Side-chain replacements in a nanobody designed against a stress-response A/B barrel protein

The target was a stress-response A/B barrel domain-containing protein from Betaproteobacteria.

Target sequence: MFVHLVLIRLKTGITRADPRVPAWEAKFAALKHECAGIVRFECGWNVTDRPIAYDFGIDMAFATHADLVAYGPHPAHQEVVALLREIAEWVICDYEAPDA

Starting nanobody, numbered sequentially along the chain: EVQLVESGGGLVQPGGSLRLSCAASGRGFSTLDMAWFRQAPGQEREFVAGILWRNDTTLYADSVRGRFTNSRDNSKNTLYLQMNSLRAEDTAVYYCAAGYLESESEIYDPEWMAYWGQGTLVTVSS

The two are predicted to dock like this:
């Protein structure tokens, strides 16, 4: 399987009270029903008070490499990224893991 | 959804110039990452030039740097490629591409681009 890890940090001055944050969350959550090949869909807000911690974590996995690549330009995912660009920055690690 | 339509291709002699246009329809033109790719017969599609959404940073393939200028006009929802000092090796079908990319490095790879035009042919021939 192909793991897609994302660490998200809200931009300076943006908090979860900003209405764009829950709007993004709702669109992101819908992806698990709109995109093909998803075999794991886990995420959550940071719960620690550490200077190095990011604000939100995504742990997704796809059945095939083709499913991971197709996720990028998928129209539903594109809408999610368009919203995320306004409120956050992020880093990604994509790697292959044994099938569960 | 974004639709892209290229124009401005044609036959030109070596050393000549052409300006390609890519008209975009839909909302959010100024918030898209946009690029030009080209494909010569028997070759894979290759990156030519790009414009990043965040700061309008322009990027160029080494083979076209200094000869081609990529720009956009948000009031007309149009991306332009000014091609000067054209060479025979510039002969290709030129494609406009766009997307909301997760990483700036994705602009170089056609697999990450969400929206594509149908292409415009540029022929450089003596």
């Amino acid at each position: 399987m192909f793991v897609h890890l994302v660490l998200i940090r809200l931009k300076t001055g943006i908090t979860r009270a900003d209405p764009r944050v829950p709007a993004w969350e709702a669109k992101f959550a819908a992806l698990k029903h709109e995109c093909a090949g998803i075999v794991r869909f886990e995420c959550g807000w940071n719960v620690t008070d550490r200077p190095i911690a990011y604000d939100f974590g995504i742990d997704m996995a796809f059945a095939t490499h083709a499913d991971l690549v197709a996720y990028g330009p998928h129209p539903a995912h594109q809408e999610v990224v368009a919203l995320l660009r306004e409120i956050a920055e992020w880093v990604i690690c994509d790697y292959e893991a044994p099938d569960a | 959804e974004v639709q892209l339509v290229e124009s401005g291709g044609g036959l030109v002699q070596p050393g000549g110039s052409l300006r390609l246009s890519c008209a975009a329809s839909g909302r959010g033109f100024s918030t898209l990452d946009m690029a030009w790719f080209r494909q010569a017969p028997g070759q894979e599609r290759e990156f030519v030039a790009g414009i990043l959404w965040r700061n309008d940073t322009t990027l160029y393939a080494d083979s076209v740097r200094g000869r081609f200028t990529n720009s956009r006009d948000n009031s007309k929802n149009t991306l332009y490629l000014q091609m000067n000092s054209l060479r025979a090796e510039d002969t290709a079908v030129y494609y406009c591409a766009a997307g909301y990319l997760e990483s700036e490095s994705e602009i170089y790879d056609p697999e990450w681009m969400a929206y594509w035009g149908q292409g415009t042919l540029v022929t450089v021939s003596s």

Every structure and every effect on binding described here was predicted by computation, not measured.

The first variant made the replacements D33->Y in CDR1 and G99->S and E102->G in CDR3. It ranked worse than the starting design, which remained the parent, the best design so far and the basis for the next variant. The binder had lost two negative charges, but neither sequence could be placed reliably on the target, so no contact accounted for the difference.

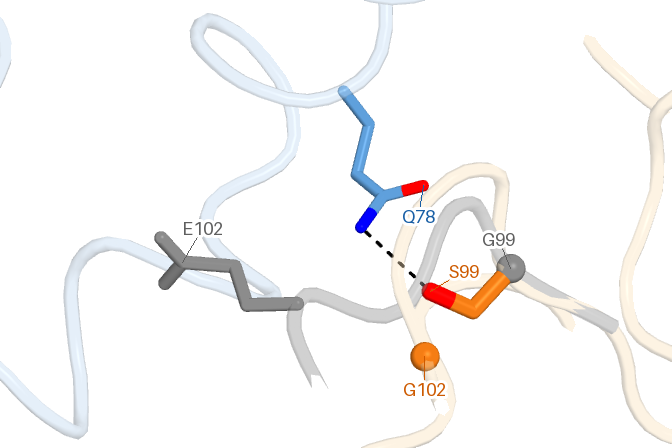
E102->G and G99->S are shown with target Q78, the old binder laid onto the new pose, with old side chains in gray, new ones in orange and target residues in blue. Dashes in these pictures mark polar contacts in a single prediction; the discussion ignores those that don't recur across predictions.

T31->S in CDR1, combined with E102->F and A114->S in CDR3, also ranked worse than the parent. The largest chemical change was the exchange of a carboxylate for an aromatic ring at binder position 102. The binding geometry was again uncertain, and the cause of the decline could not be identified.

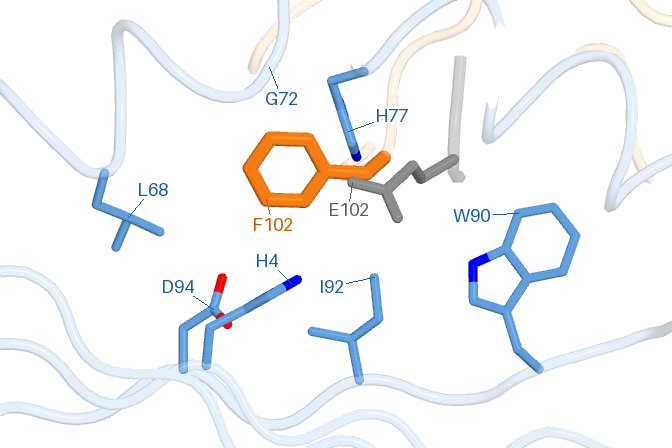
E102->F is shown among target residues that include H4, H77, W90 and I92.

With M113->F and Y115->W, both at the end of CDR3, predicted binding was improved, and this variant became the parent. The nanobody now took up a well-defined position. Its W115 lay against target P75 and Q78, while its F113 only grazed target P73. The broad indole ring may have supplied a surface that helped seat the loop, although the two replacements were not tested separately.

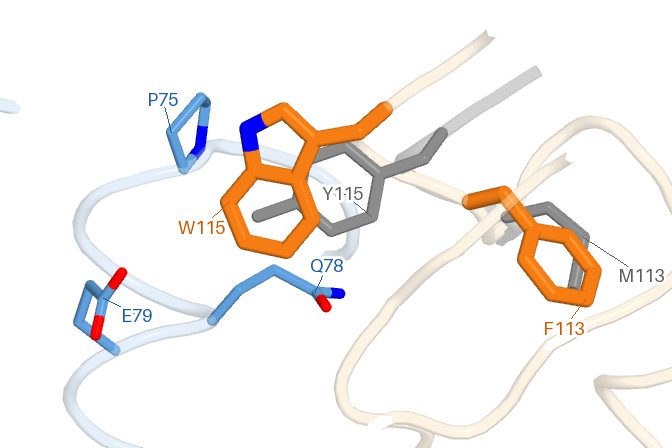
Y115->W and M113->F are shown with target P75, Q78 and E79.

The single CDR1 replacement T31->E left predicted binding essentially unchanged and was not kept. Threonine and glutamate both made a backbone hydrogen bond to target R85, a kind of contact that can survive a change of side chain. The glutamate also brought its negative charge near target E86, with no evident net cost.

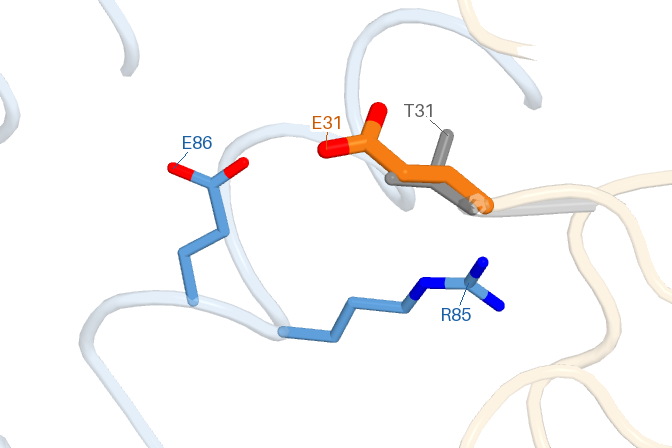
T31->E is shown beside target R85 and E86.

When G99->H was made in CDR3, predicted affinity fell sharply. The parent's glycine had made only light contact with target Q78, yet the histidine variant had no dependable placement. Glycine takes up little room and permits backbone angles that other residues disfavor, so its value probably lay in the fit or shape of the loop.

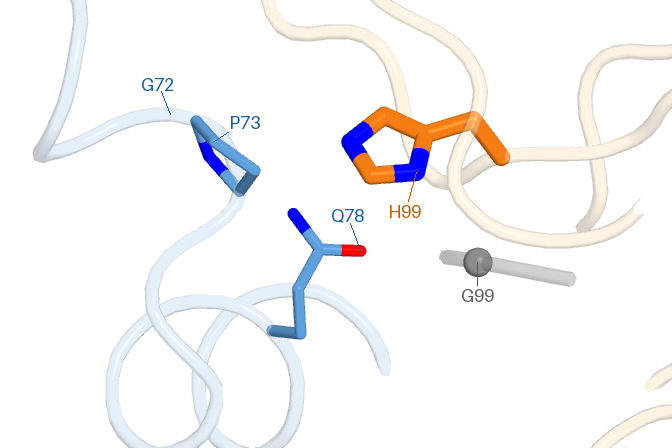
G99->H is shown with target G72, P73 and Q78.

A variant pairing R54->Y in CDR2 with E102->G in CDR3 ranked far worse. Binder R54 had been close to the like charge of target K11, so removing it might have relieved some repulsion. Binder E102, however, had rested against target V81 and W90 and formed a hydrogen bond to W90. Losing that side chain and loosening the loop was a plausible reason why the complex became ill defined, though an effect of the new tyrosine could not be excluded.

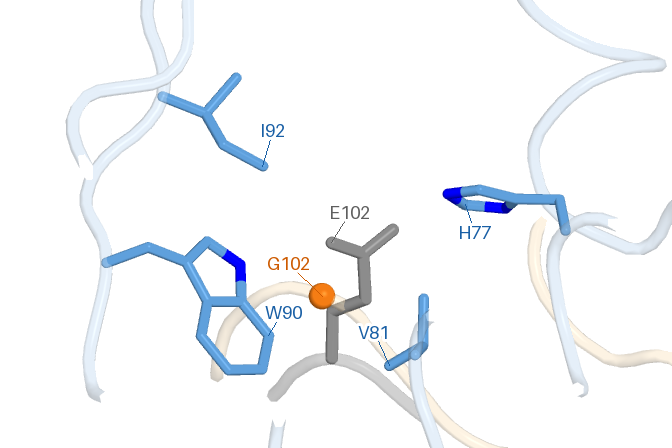
E102->G is shown with target H77, V81, W90 and I92.

Together, L32->A, W53->F and Y100->G, one in each CDR, were predicted to diminish binding greatly. All three parent residues had met target R85, L32 only marginally. Binder Y100 had also covered Q78, V81 and A82 along the same target helix and made a backbone hydrogen bond to Q78. Shrinking all three side chains probably removed much of the surface that fitted this helix, and the variant found no settled orientation.

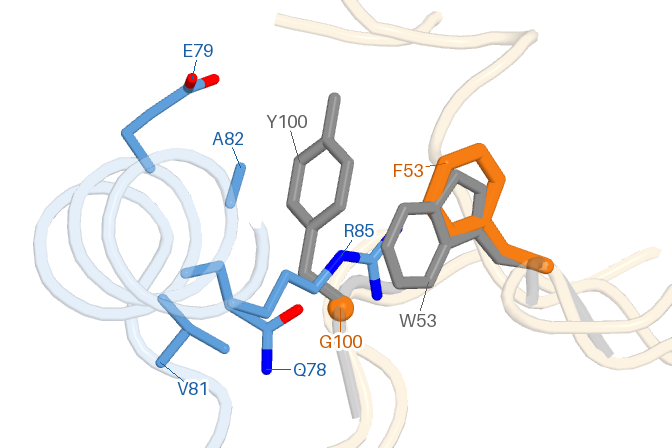
Y100->G and W53->F are shown with target Q78, V81, A82 and R85, the variant laid onto the parent's pose.

Predicted binding was reduced by the combination of T31->G, G99->L and Y100->I. The parent's backbone hydrogen bonds, from T31 to target R85 and from Y100 to target Q78, could no longer be assessed because the variant's position was uncertain. Added bulk at binder position 99 was a reasonable suspect, given the histidine result, but the branched isoleucine or the more flexible CDR1 could also have contributed.

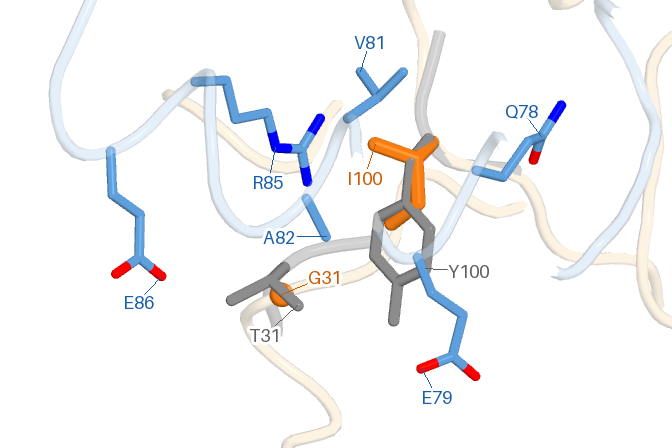
Y100->I and T31->G are shown with target residues including Q78, V81, R85 and E86.

The variant carrying T31->Q, E111->M and W115->R ranked worse than the parent. Binder E111 had lain against target V69, and binder W115 against target P75 and Q78. A flexible, charged arginine would be expected to cover a proline less well than an indole does. With three replacements and no trustworthy model of the new contacts, that explanation remained tentative.

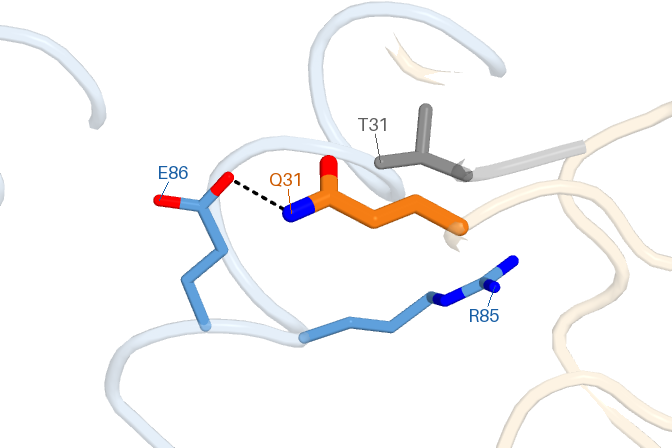
T31->Q is shown with target R85 and E86.

W53->Q, alone in CDR2, ranked about level with the parent, which was retained. Tryptophan had packed against target R85, whereas glutamine formed a hydrogen bond to it. Arginine offers both a flat surface and hydrogen-bond donors, so one kind of interaction apparently compensated for the other.

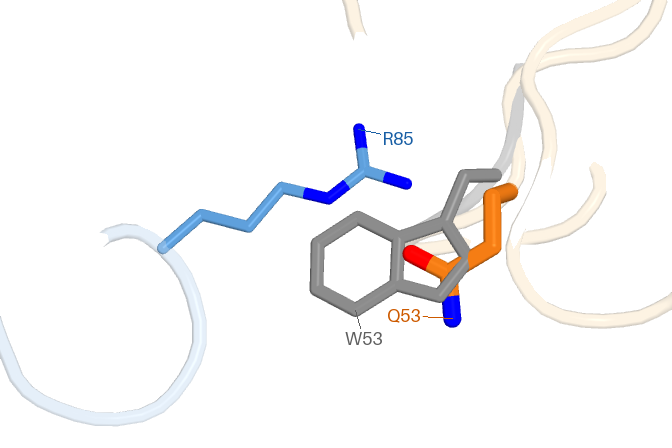
W53->Q is shown next to target R85.

Predicted affinity fell steeply with D33->L and Y100->L. In the parent, binder D33 had formed a salt bridge with target R85, and binder Y100 had lain along the helix bearing that arginine. Leucine at position 33 could offer no countercharge, which may explain why the variant lacked a clear binding mode. This pair alone did not show how much each replacement mattered.

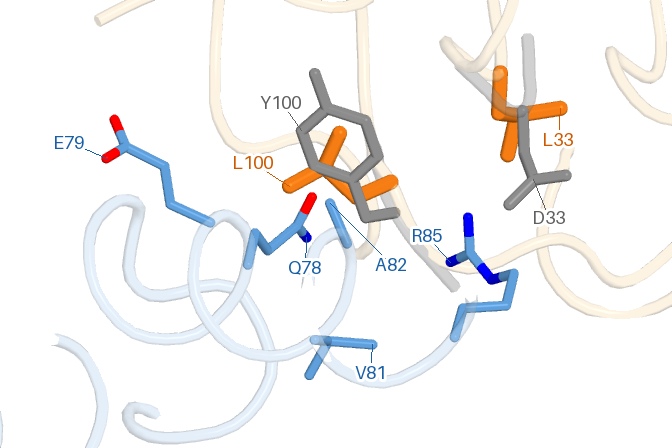
Y100->L and D33->L are shown with target Q78, V81, A82 and R85.

The CDR3 replacements Y100->K and F113->V ranked far worse as a pair. Lysine put a positive charge at a position that had faced the nonpolar V81 and A82 and the positive R85 of the target, a likely mismatch. Valine shortened a side chain that had only brushed target P73. The resulting complex was too uncertain to confirm either effect.

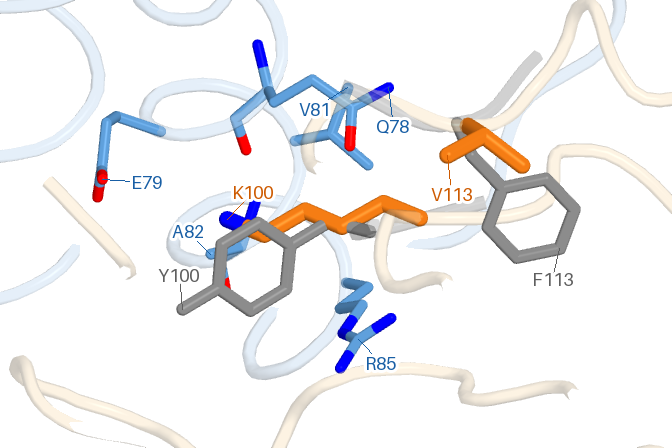
Y100->K and F113->V are shown with target Q78, V81, A82 and R85, the variant superimposed on the parent's pose.

A variant combining T31->E, Y100->L and F113->M was predicted to boost binding greatly, and it became the parent, with W115 carried along. Contacts at the replaced positions changed little. Binder E31 kept the backbone hydrogen bond to target R85, and M113, a return to the starting residue, still just reached target P73. Binder L100 kept the backbone hydrogen bond to target Q78 and the packing against Q78, V81 and R85, though not against A82.

The more telling changes occurred nearby. Binder L101 gained a backbone hydrogen bond to target R85. Binder E102 gave up its contact with target V81 and a hydrogen bond to W90, gaining instead a hydrogen bond to target H4 and packing against H77. The smaller leucine may have let CDR3 settle differently along the helix, but no single replacement could be credited. Since leucine was acceptable here, the earlier decline with D33->L and Y100->L more likely reflected the lost salt bridge.

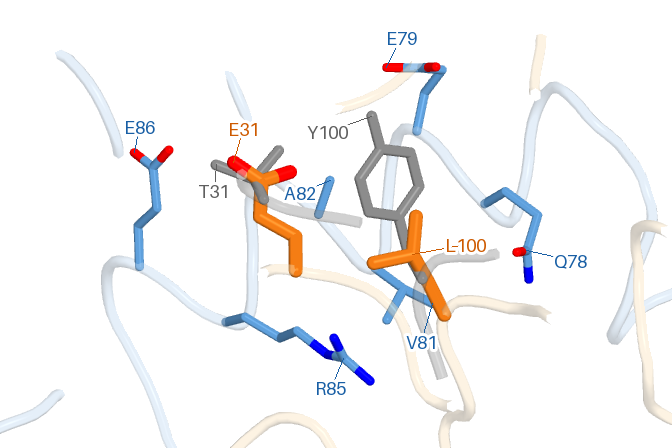
Y100->L and T31->E are shown with target Q78, V81, A82, R85 and E86.

On this parent, G99->D strongly reduced predicted binding. Glycine's slight contact with target Q78 gave way to a complex with no reliable geometry. Histidine and aspartate differ in size and charge, yet each was damaging alone, which suggested that binder position 99 had little tolerance for any side chain.

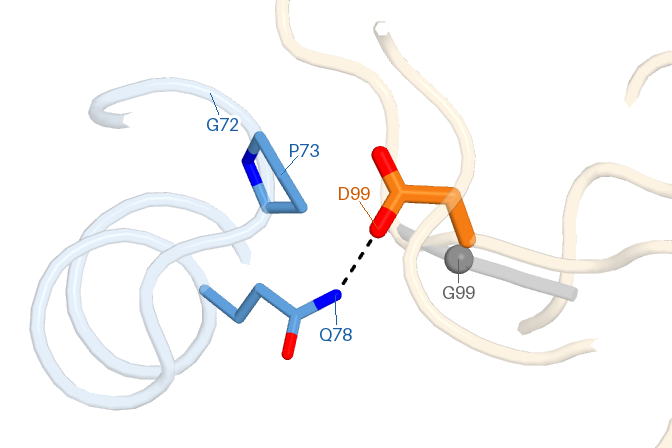
G99->D is shown with target G72, P73 and Q78.

L100->Y, E106->D and W115->Y, all in CDR3, together ranked far worse. Binder Y100 retained the backbone hydrogen bond to target Q78 but touched A82 in place of V81. At binder position 115, packing against target Q78 dwindled to glancing contacts with P75 and E79, while position 106 had no consistent partner in either form.

Elsewhere, binder L101 lost its backbone hydrogen bond to target R85, and binder E31 came near the like charge of target E86. Binder E102 returned to target V81, losing its hydrogen bond to H4 and a backbone hydrogen bond to W90. This partial reversal of the earlier rearrangement supported a role for leucine at position 100, although the smaller ring at 115 or the change at 106 may have shared responsibility.

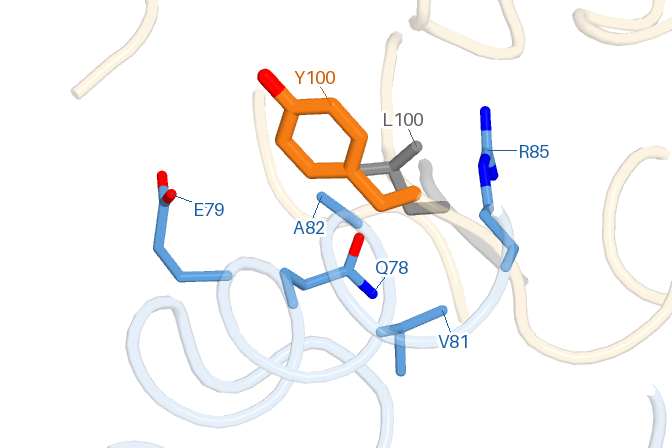
L100->Y is shown with target Q78, V81, A82 and R85.

With the single CDR3 replacement W112->Y, predicted affinity rose, and the variant became the parent. Tryptophan had contacted target V69 and G72, whereas tyrosine contacted only V69. The contacts did not explain the gain; a smaller, more polar ring may simply have been easier to accommodate.

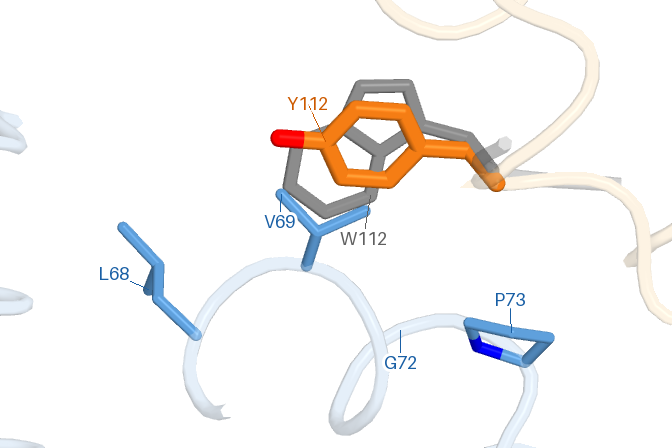
W112->Y is shown with target L68, V69, G72 and P73.

D33->Y, L100->T and M113->W were jointly predicted to diminish binding by a large margin. Tyrosine removed the charge that had paired with target R85, and threonine put a short polar group where leucine had covered target Q78, V81, A82 and R85. Tryptophan added bulk where methionine had skimmed target P73. Any of these could have contributed to the loss of a defined binding position.

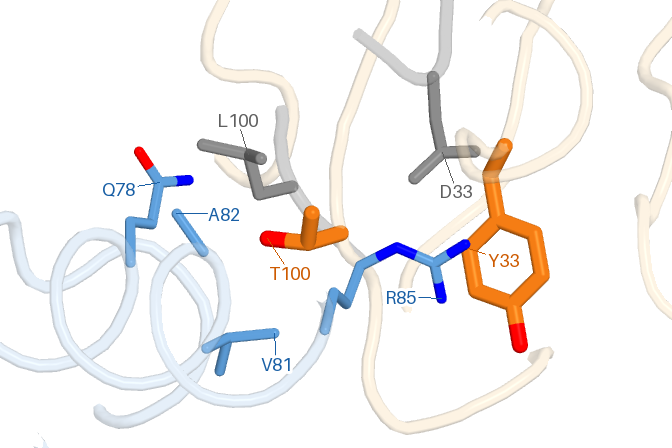
L100->T and D33->Y are shown with target Q78, V81, A82 and R85.

The best design overall carried T31->E, Y100->L, W112->Y and Y115->W. It ranked far better than the starting nanobody, and its interface was predicted with confidence.

Final sequence: EVQLVESGGGLVQPGGSLRLSCAASGRGFSELDMAWFRQAPGQEREFVAGILWRNDTTLYADSVRGRFTNSRDNSKNTLYLQMNSLRAEDTAVYYCAAGLLESESEIYDPEYMAWWGQGTLVTVSS

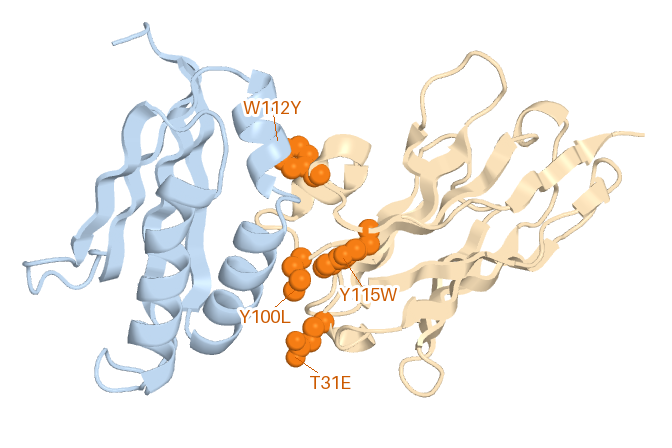
The whole final complex is shown with the target in pale blue, the binder in pale orange and the side chains that differ from the start as orange spheres.

The predictions favored a binder that covered the target helix from Q78 to R85 and surrounded R85 with complementary groups. Binder D33 supplied a salt bridge to that arginine, E31 and L101 made backbone hydrogen bonds to it, and position 53 served about equally with a packing tryptophan or a hydrogen-bonding glutamine. The best-ranked designs placed a medium-sized hydrophobic residue, leucine, at position 100 against the helix, directly after a glycine at 99. They also kept glutamate at 102, which in the final model formed hydrogen bonds to target H4 and H77, made a backbone hydrogen bond to W90, and lay against H77, W90 and I92.

Further along CDR3, binder E111 and Y112 met target V69, binder A114 met target P73 and Q78, and binder W115 rested on Q78. Tyrosine was favored over tryptophan at 112, whereas tryptophan appeared preferable at 115, on evidence from combined replacements only. The clearest thing to avoid was a side chain at position 99. The predictions also disfavored every variant that removed the acid at 33 or 102, or put glycine, lysine, isoleucine or threonine at 100, although each of those replacements came in company with others.